# Engineering an antibody Fv against an NtrC family response regulator

The target is a DNA-binding NtrC family response regulator from Rhizobiaceae, possibly a single domain of it: MYKRTVLIVEDDLLIRMVLADTLADEGYNVIEAGTVLEAVAVLGRRKIDAVITDVDMPGGLSGLDLARMISSSDMKVPVIITSGGSIVAPEELPSDAVFMPKPYGMNAISAMVGEMTAAETRKMAS

The starting antibody Fv has these variable domains: VH: EVQLVQSGAEVKKPGESLKISCKGSGYTSTLYAIGWVRQMPGKGLEWMGMILLLDSNTRYSPSFQGQVTISADKSITTAYLQWSSLKASDTAMYYCARSSLRGKELRKFPWGQGTLVTVSS VL: DIVMTQTPLSSPVTLGQPASISCRSSQSLESNFGPASLSWLQQRPGQPPRLLIYKVSDRASGVPDRFSGSGAGTDFTLKISRVEAEDVGVYYCMQFLFESWTFGGGTKVEIK

Predicted starting complex, target first:
Amino acid sequence: MYKRTVLIVEDDLLIRMVLADTLADEGYNVIEAGTVLEAVAVLGRRKIDAVITDVDMPGGLSGLDLARMISSSDMKVPVIITSGGSIVAPEELPSDAVFMPKPYGMNAISAMVGEMTAAETRKMAS
Amino acid sequence: EVQLVQSGAEVKKPGESLKISCKGSGYTSTLYAIGWVRQMPGKGLEWMGMILLLDSNTRYSPSFQGQVTISADKSITTAYLQWSSLKASDTAMYYCARSSLRGKELRKFPWGQGTLVTVSS
Amino acid sequence: DIVMTQTPLSSPVTLGQPASISCRSSQSLESNFGPASLSWLQQRPGQPPRLLIYKVSDRASGVPDRFSGSGAGTDFTLKISRVEAEDVGVYYCMQFLFESWTFGGGTKVEIK
């Protein structure tokens, strides 16, 4: 059974666990990272179909830094940016990233993942 | 091409209810927000609030919180603005506009044609 | 909580001459992640607003190069290098965030 893989980049353990459980229940393979550097390591060794990243991350790099790194690469991985504390202006988003404000419902984030991974399948198929 | 088409002009009496609509066409994605803007006769633009189409999550300007209800039907890409009891001071032009949750559409900001609401006794 | 104040309120201009519109915000619009989120809208008589400038200085699609934006922090300027008849209308500065929009009070540009 083929499953799409979602990388969750979130340092808050409870948020990360709830989100991972929700996406796993919906049929995704889920990989978790607590820092941007961990996320980059995962992207270097695994095929990832979507990334969900919080803006405010420890370790000196933000989720926006991660999104920019993905955007400047050949990876073509859709990225969802979330933020609860920091204000993110549309101008700061890489052109292929999508913003989801906190607090978000689990149904809403699941629907966004579905729409973004389905859109990538259509682009690859054509 | 993206278009936002608003419902037609309304003439109402104080105390009546009203629901006006903003129907989007030229896109099917739900990764957008629809904002509502009031412009009273001869005055500037006032942001009333917005709704995210994906989950119907709303944001209201403090001046309009509790005064209007913003809702949406994402299956037809339509947002609504409604009053339970209109006042004469609600006489204004009402615009909808679409913003994107995506970075790549930053330079696009389509607006509806406006809906004139006149409330008089 | 941000208030944006535009000056002048009205700017009568001779055709072919420049116009300059100021927008001042009550707090810095700079962000930790990038440039200020400041846009300019044009509303011609009887029409809905349209986007002219985003990211302080970037022209939206189809906007002539006689329109330019500049500024930083709390002070921003829209310039029209040579006003044409079609430029008559009201101009608004706007902070355009994912969760809220804030408009300046507007500046009317008209031909003398």

The site centers on target residues S86 to Y104, a stretch that runs through loops, a short helix (P90 to E92) and a strand (A97 to M100). It extends to target V55, D56 and L64, and to a helix bearing A108, M112 and E115. All structures and effects on binding described here are computed, not measured.

Binder residues are labeled HC for the heavy chain and LC for the light chain, and numbering is sequential along each chain. Each mutant is built on the running best and compared with it.

## Mutant 1: HC L54R

With HC L54R, predicted binding deteriorates relative to the running best, here the starting design. The mutation replaces a hydrophobic side chain in CDR-H2 with a long, positively charged one. Neither design can be placed reliably on the target, so contacts cannot explain the result, although a preference for a nonpolar residue is plausible. HC L54 stays.

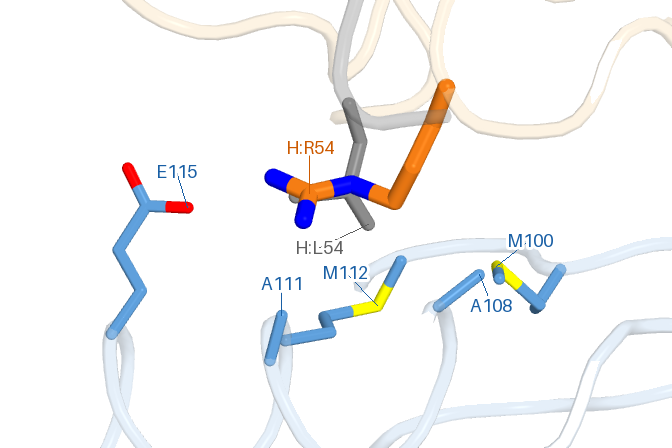
HC L54R is shown with the old side chain in gray, the new one in orange, and target M100, A108, A111, M112 and E115 in blue. In every panel, a dashed line is a polar contact in that particular model; some don't hold up in repeat predictions, and the text doesn't count them.

## Mutant 2: HC L101F and HC L106A

The pairing of HC L101F and HC L106A is predicted to be unfavorable for binding. Both lie in CDR-H3, where one leucine becomes a bulkier aromatic residue and the other shrinks to a methyl side chain. The binding geometry remains uncertain, and the loss cannot be assigned to either mutation. Both are dropped.

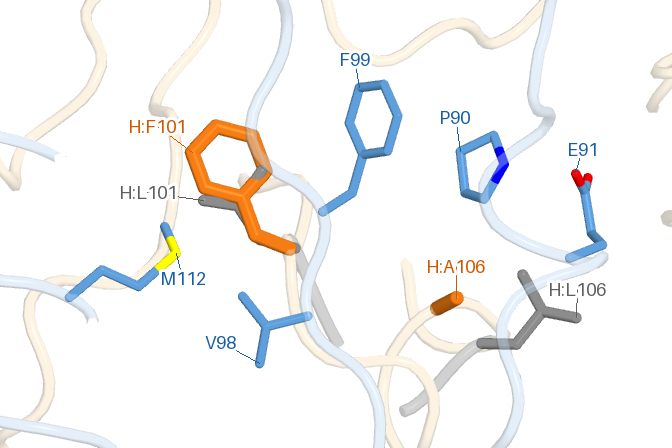
HC L101F and HC L106A are shown with target P90, E91, V98, F99 and M112.

## Mutant 3: HC S29T and LC L97A

Together, HC S29T and LC L97A weaken predicted binding. The first adds a methyl group beside a hydroxyl in CDR-H1, and the second removes most of a hydrophobic side chain in CDR-L3. Without a dependable model of the complex, neither can be tied to a contact. The starting design remains the running best.

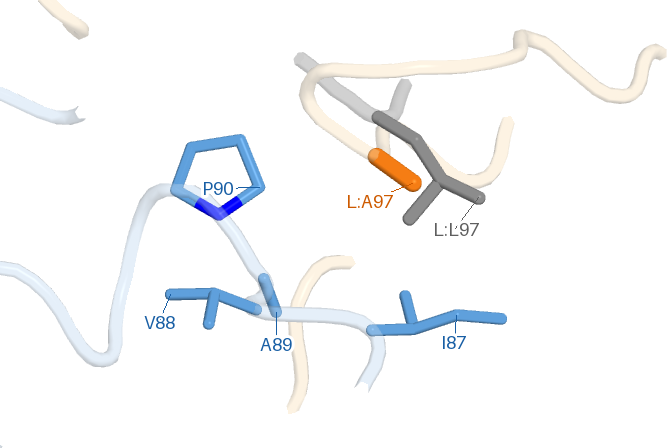
LC L97A is shown with target I87, V88, A89 and P90.

## Mutant 4: LC P35A

In the case of LC P35A, predicted binding improves greatly. The Fv now takes up a credible position on the target, with LC A35 in CDR-L1 resting against target E92.

So small a contact seems unlikely to account for the whole gain. Proline restricts backbone angles and lacks an amide hydrogen, so its removal may let CDR-L1 adopt a shape that fits the site. This mutant becomes the running best.

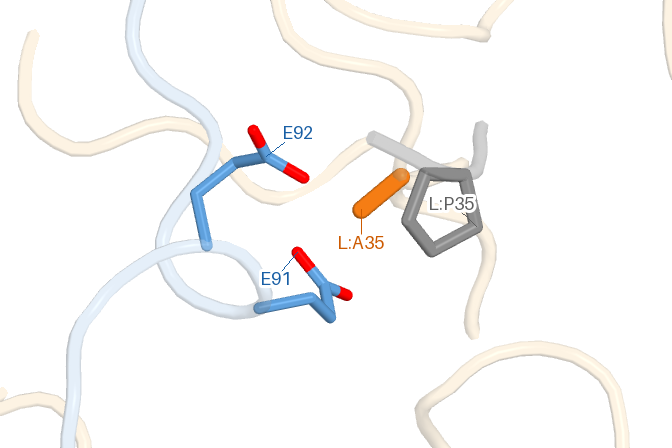
LC P35A is shown with target E91 and E92.

## Mutant 5: LC A35N and LC F98Y

The net result of LC A35N and LC F98Y is poorer predicted binding. LC N35 lies against target E92, as the alanine does. In CDR-L3, LC F98 sits on a hydrophobic patch formed by target P90, L93 and F99, and the tyrosine keeps these contacts while adding V88.

Both mutations introduce polar groups, which can be costly to bury without a hydrogen-bond partner. The contacts alone do not explain the loss or show which mutation causes it. Neither is kept.

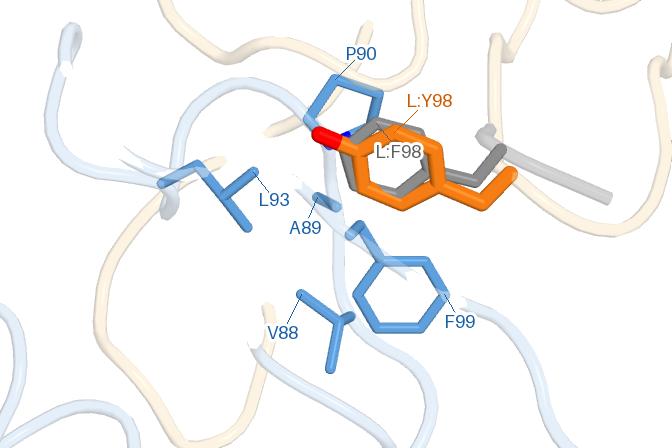
LC F98Y is shown with target V88, A89, P90, L93 and F99.

## Mutant 6: LC F98Y

Following LC F98Y alone, the complex is predicted to be less stable. The ring still meets target P90 and F99 but loses L93. Tyrosine differs from phenylalanine only by a hydroxyl, so this nonpolar patch probably accommodates that group poorly. The same mutation may have contributed to the loss in mutant 5, though the effect of LC A35N remains unknown. LC F98 stays.

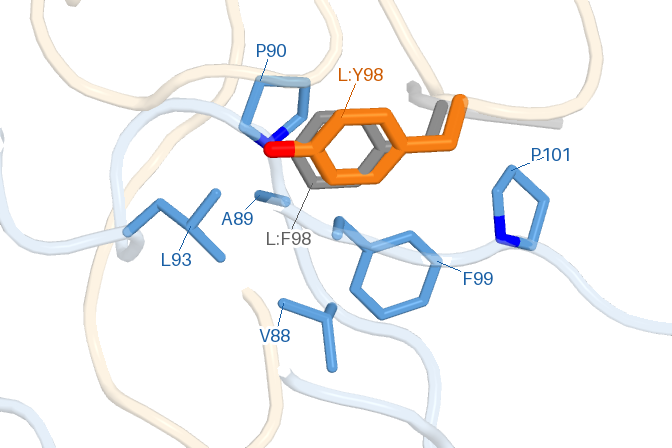
LC F98Y is shown among target V88, A89, P90, L93, F99 and P101.

## Mutant 7: LC F96R

With LC F96R, predicted binding stays about level with the running best. This CDR-L3 phenylalanine only grazes target P90 and E91, and the arginine only grazes P90. Elsewhere, LC E99 loses its contact with target P101. The position's marginal role at the interface probably explains why it tolerates so large a chemical change. The running best is unchanged.

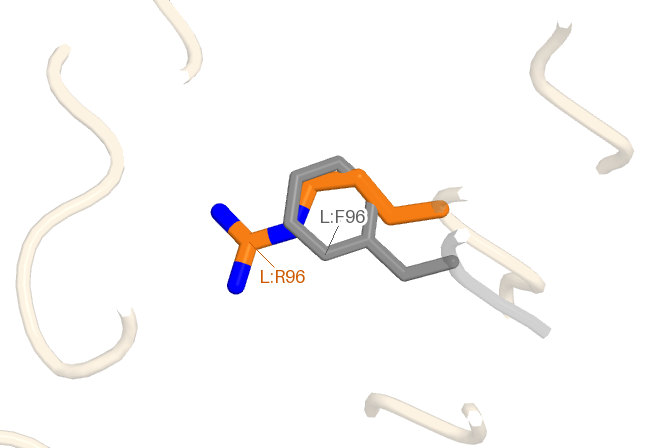
LC F96R is shown with no target residue near enough to be drawn.

## Mutant 8: LC F33Y and LC L97R

The combination of LC F33Y and LC L97R is computed to be unfavorable for binding. In CDR-L1, LC F33 nestles against target V55, L64, S86 and E92, and the tyrosine exchanges S86 for S62. In CDR-L3, LC R97 contacts target I87 just as the leucine does.

Each mutation brings a polar or charged group to hydrophobic target side chains. That mismatch is a plausible cause, but the two effects cannot be separated. Both are discarded.

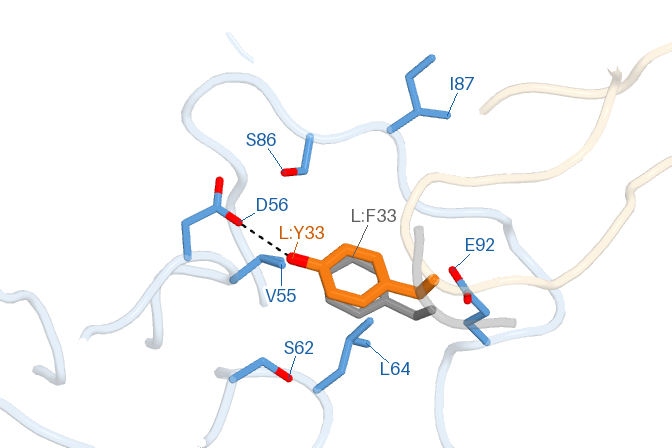
LC F33Y is shown with target V55, D56, S62, L64, S86, I87 and E92.

## Mutant 9: HC L106D and LC F98L

Together, HC L106D and LC F98L have essentially no effect on predicted binding. HC L106 leans on target P90 and E91, whereas the aspartate makes no lasting contact. LC L98 keeps the phenylalanine's partners, target P90, L93 and F99, adds V88 and A89, and forms a backbone hydrogen bond with V88.

The wider interface also shifts. HC R102 and HC R107 gain salt bridges to target D96 and E91, respectively, and LC F33 reaches target R68. Meanwhile, target E115 loses its hydrogen bonds from HC S29 and HC T30 and its packing with HC L31. The gains and losses may cancel, and neither mutation is carried forward.

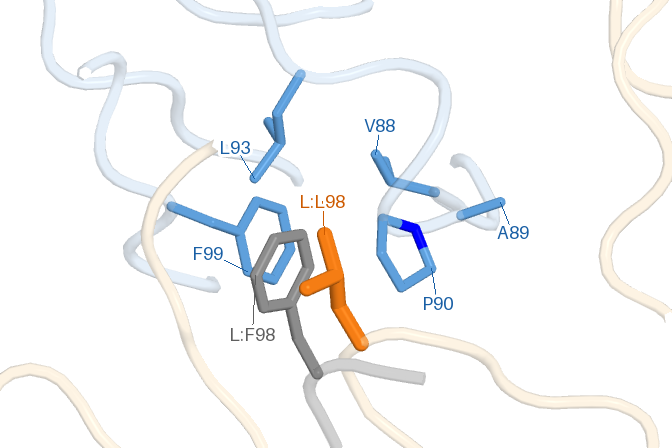
LC F98L is shown with target V88, A89, P90, L93 and F99.

## Mutant 10: HC D55F and LC G34K

In the case of HC D55F and LC G34K, predicted binding suffers severely. In CDR-H2, HC D55 contacts target A108, while the phenylalanine spreads across M100, P101, Y104, A108 and M112. In CDR-L1, LC G34 brushes target E92, but the lysine finds no stable partner. Its neighbors are disturbed too: LC F33 loses target V55 and S86 while gaining R68, and LC A35 loses target E92.

Glycine permits backbone shapes that lysine disfavors, so distortion of CDR-L1 is a reasonable inference, although the bulky HC F55 could also displace the Fv. More contact at one position does not guarantee a better interface. Both mutations are dropped.

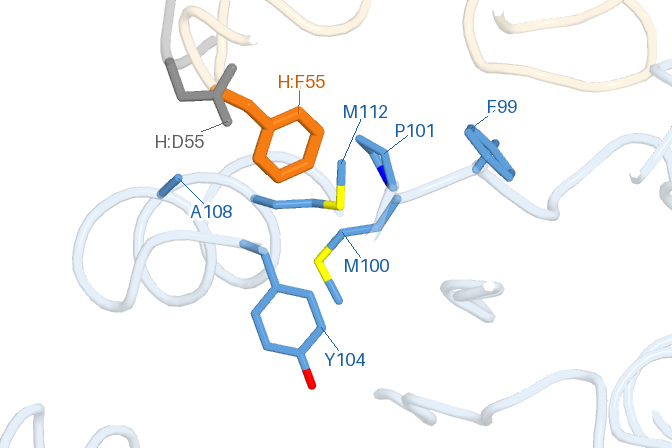
HC D55F is shown with target F99, M100, P101, Y104, A108 and M112.

## Mutant 11: LC N32R and LC F96R

The net result of LC N32R and LC F96R is improved predicted binding. In CDR-L1, LC N32 scarcely reaches target S86 and I87. The longer, positively charged arginine forms a salt bridge with target D56 and a hydrogen bond to S86. At LC position 96, glancing contact with target P90 and E91 again narrows to P90.

Because LC F96R alone is neutral on the same background in mutant 7, LC N32R probably supplies the gain. Both mutations enter the running best.

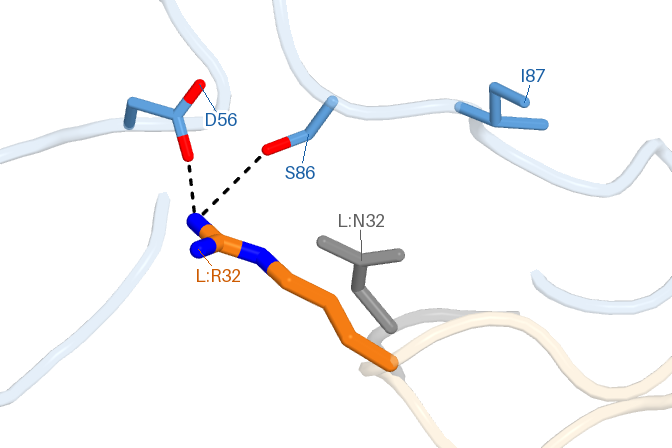
LC N32R is shown with target D56, S86 and I87.

## Mutant 12: HC A33F

Following HC A33F, the complex is predicted to be more stable. The CDR-H1 alanine has no persistent contact, whereas the phenylalanine reaches target P101. Aromatic rings pack well against proline, and this pairing apparently outweighs the loss of contact between LC L97 and target I87 and between LC E99 and target P101. HC F33 joins the running best.

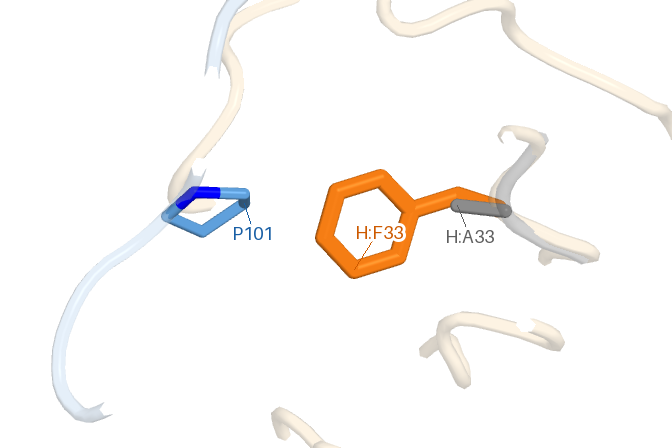
HC A33F is shown with target P101.

## Mutant 13: LC F98Y

With LC F98Y, predicted binding deteriorates relative to the updated running best. The tyrosine keeps target P90 and F99 but trades L93 for V88. Every mutant carrying this tyrosine fares worse, including mutant 5, where the L93 contact survives. A hydroxyl poorly suited to the patch is therefore a more consistent explanation than any one lost contact. LC F98 is retained.

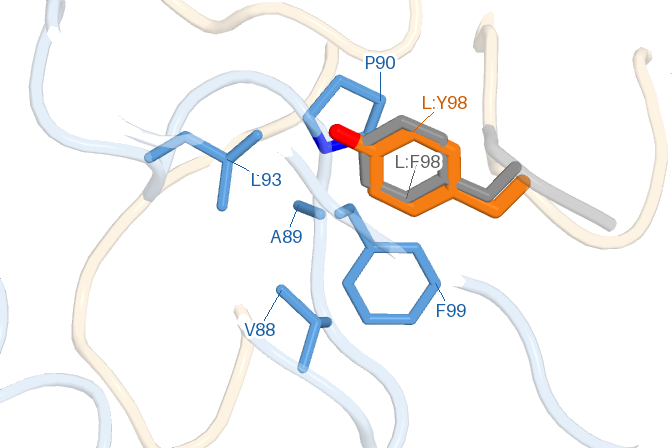
LC F98Y is shown beside target V88, A89, P90, L93 and F99.

## Mutant 14: HC S99Q and LC A36N

The pairing of HC S99Q and LC A36N is predicted to be favorable for binding. In CDR-H3, HC S99 has no regular target partner, and the glutamine just reaches target P90. In CDR-L1, LC position 36 skims target E91 both before and after the mutation. These faint contacts do not explain the gain, and neither mutation can be credited alone. Both are kept.

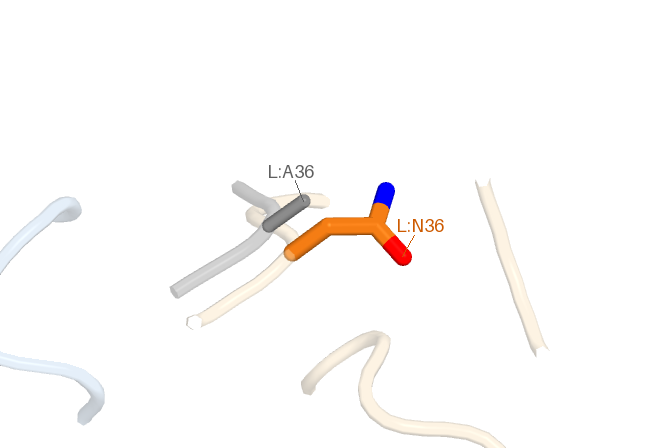
LC A36N is shown with no target residue close enough to appear.

## The resulting design

Mutant 14 is the best design overall, with far better predicted binding than the start and a confidently modelled interface. It carries HC A33F, HC S99Q, LC N32R, LC P35A, LC A36N and LC F96R.

Its sequence is: VH: EVQLVQSGAEVKKPGESLKISCKGSGYTSTLYFIGWVRQMPGKGLEWMGMILLLDSNTRYSPSFQGQVTISADKSITTAYLQWSSLKASDTAMYYCARQSLRGKELRKFPWGQGTLVTVSS VL: DIVMTQTPLSSPVTLGQPASISCRSSQSLESRFGANSLSWLQQRPGQPPRLLIYKVSDRASGVPDRFSGSGAGTDFTLKISRVEAEDVGVYYCMQRLFESWTFGGGTKVEIK

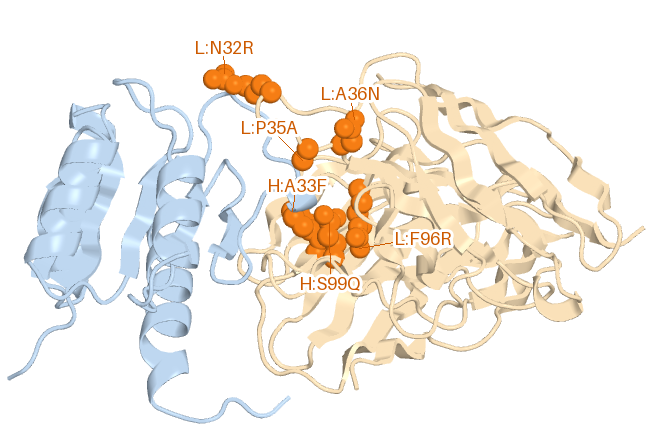
The whole complex is shown with the target in pale blue, the binder in pale orange, and side chains that differ from the start as orange spheres.

## What this target wants from a binder

In the light chain, the predictions favor a closely fitting CDR-L1: arginine at LC 32 for target D56 and S86, phenylalanine at LC 33 for target V55 and L64, and a small alanine at LC 35 beside target E91 and E92. In CDR-L3 they favor nonpolar side chains, with LC L97 on target I87 and A89, and LC F98 on target P90, L93 and F99.

In the heavy chain, they favor an aromatic ring at HC 33 against target P101 and a hydrophobic HC L54 against target M100, A108 and M112. The model also shows backbone hydrogen bonds from HC L101, HC G103 and HC K104 to target F99, A97 and S95, while HC S29 and HC R102 engage target E115, though no mutant isolates these interactions.

The clearest things to avoid are proline at LC 35 and tyrosine at LC 98, along with arginine at HC 54. Lysine at LC 34 with phenylalanine at HC 55 is strongly disfavored as a pair. Overall, the predictions favor keeping the target's hydrophobic patches covered by nonpolar side chains and placing positive charge where it can reach an acidic partner.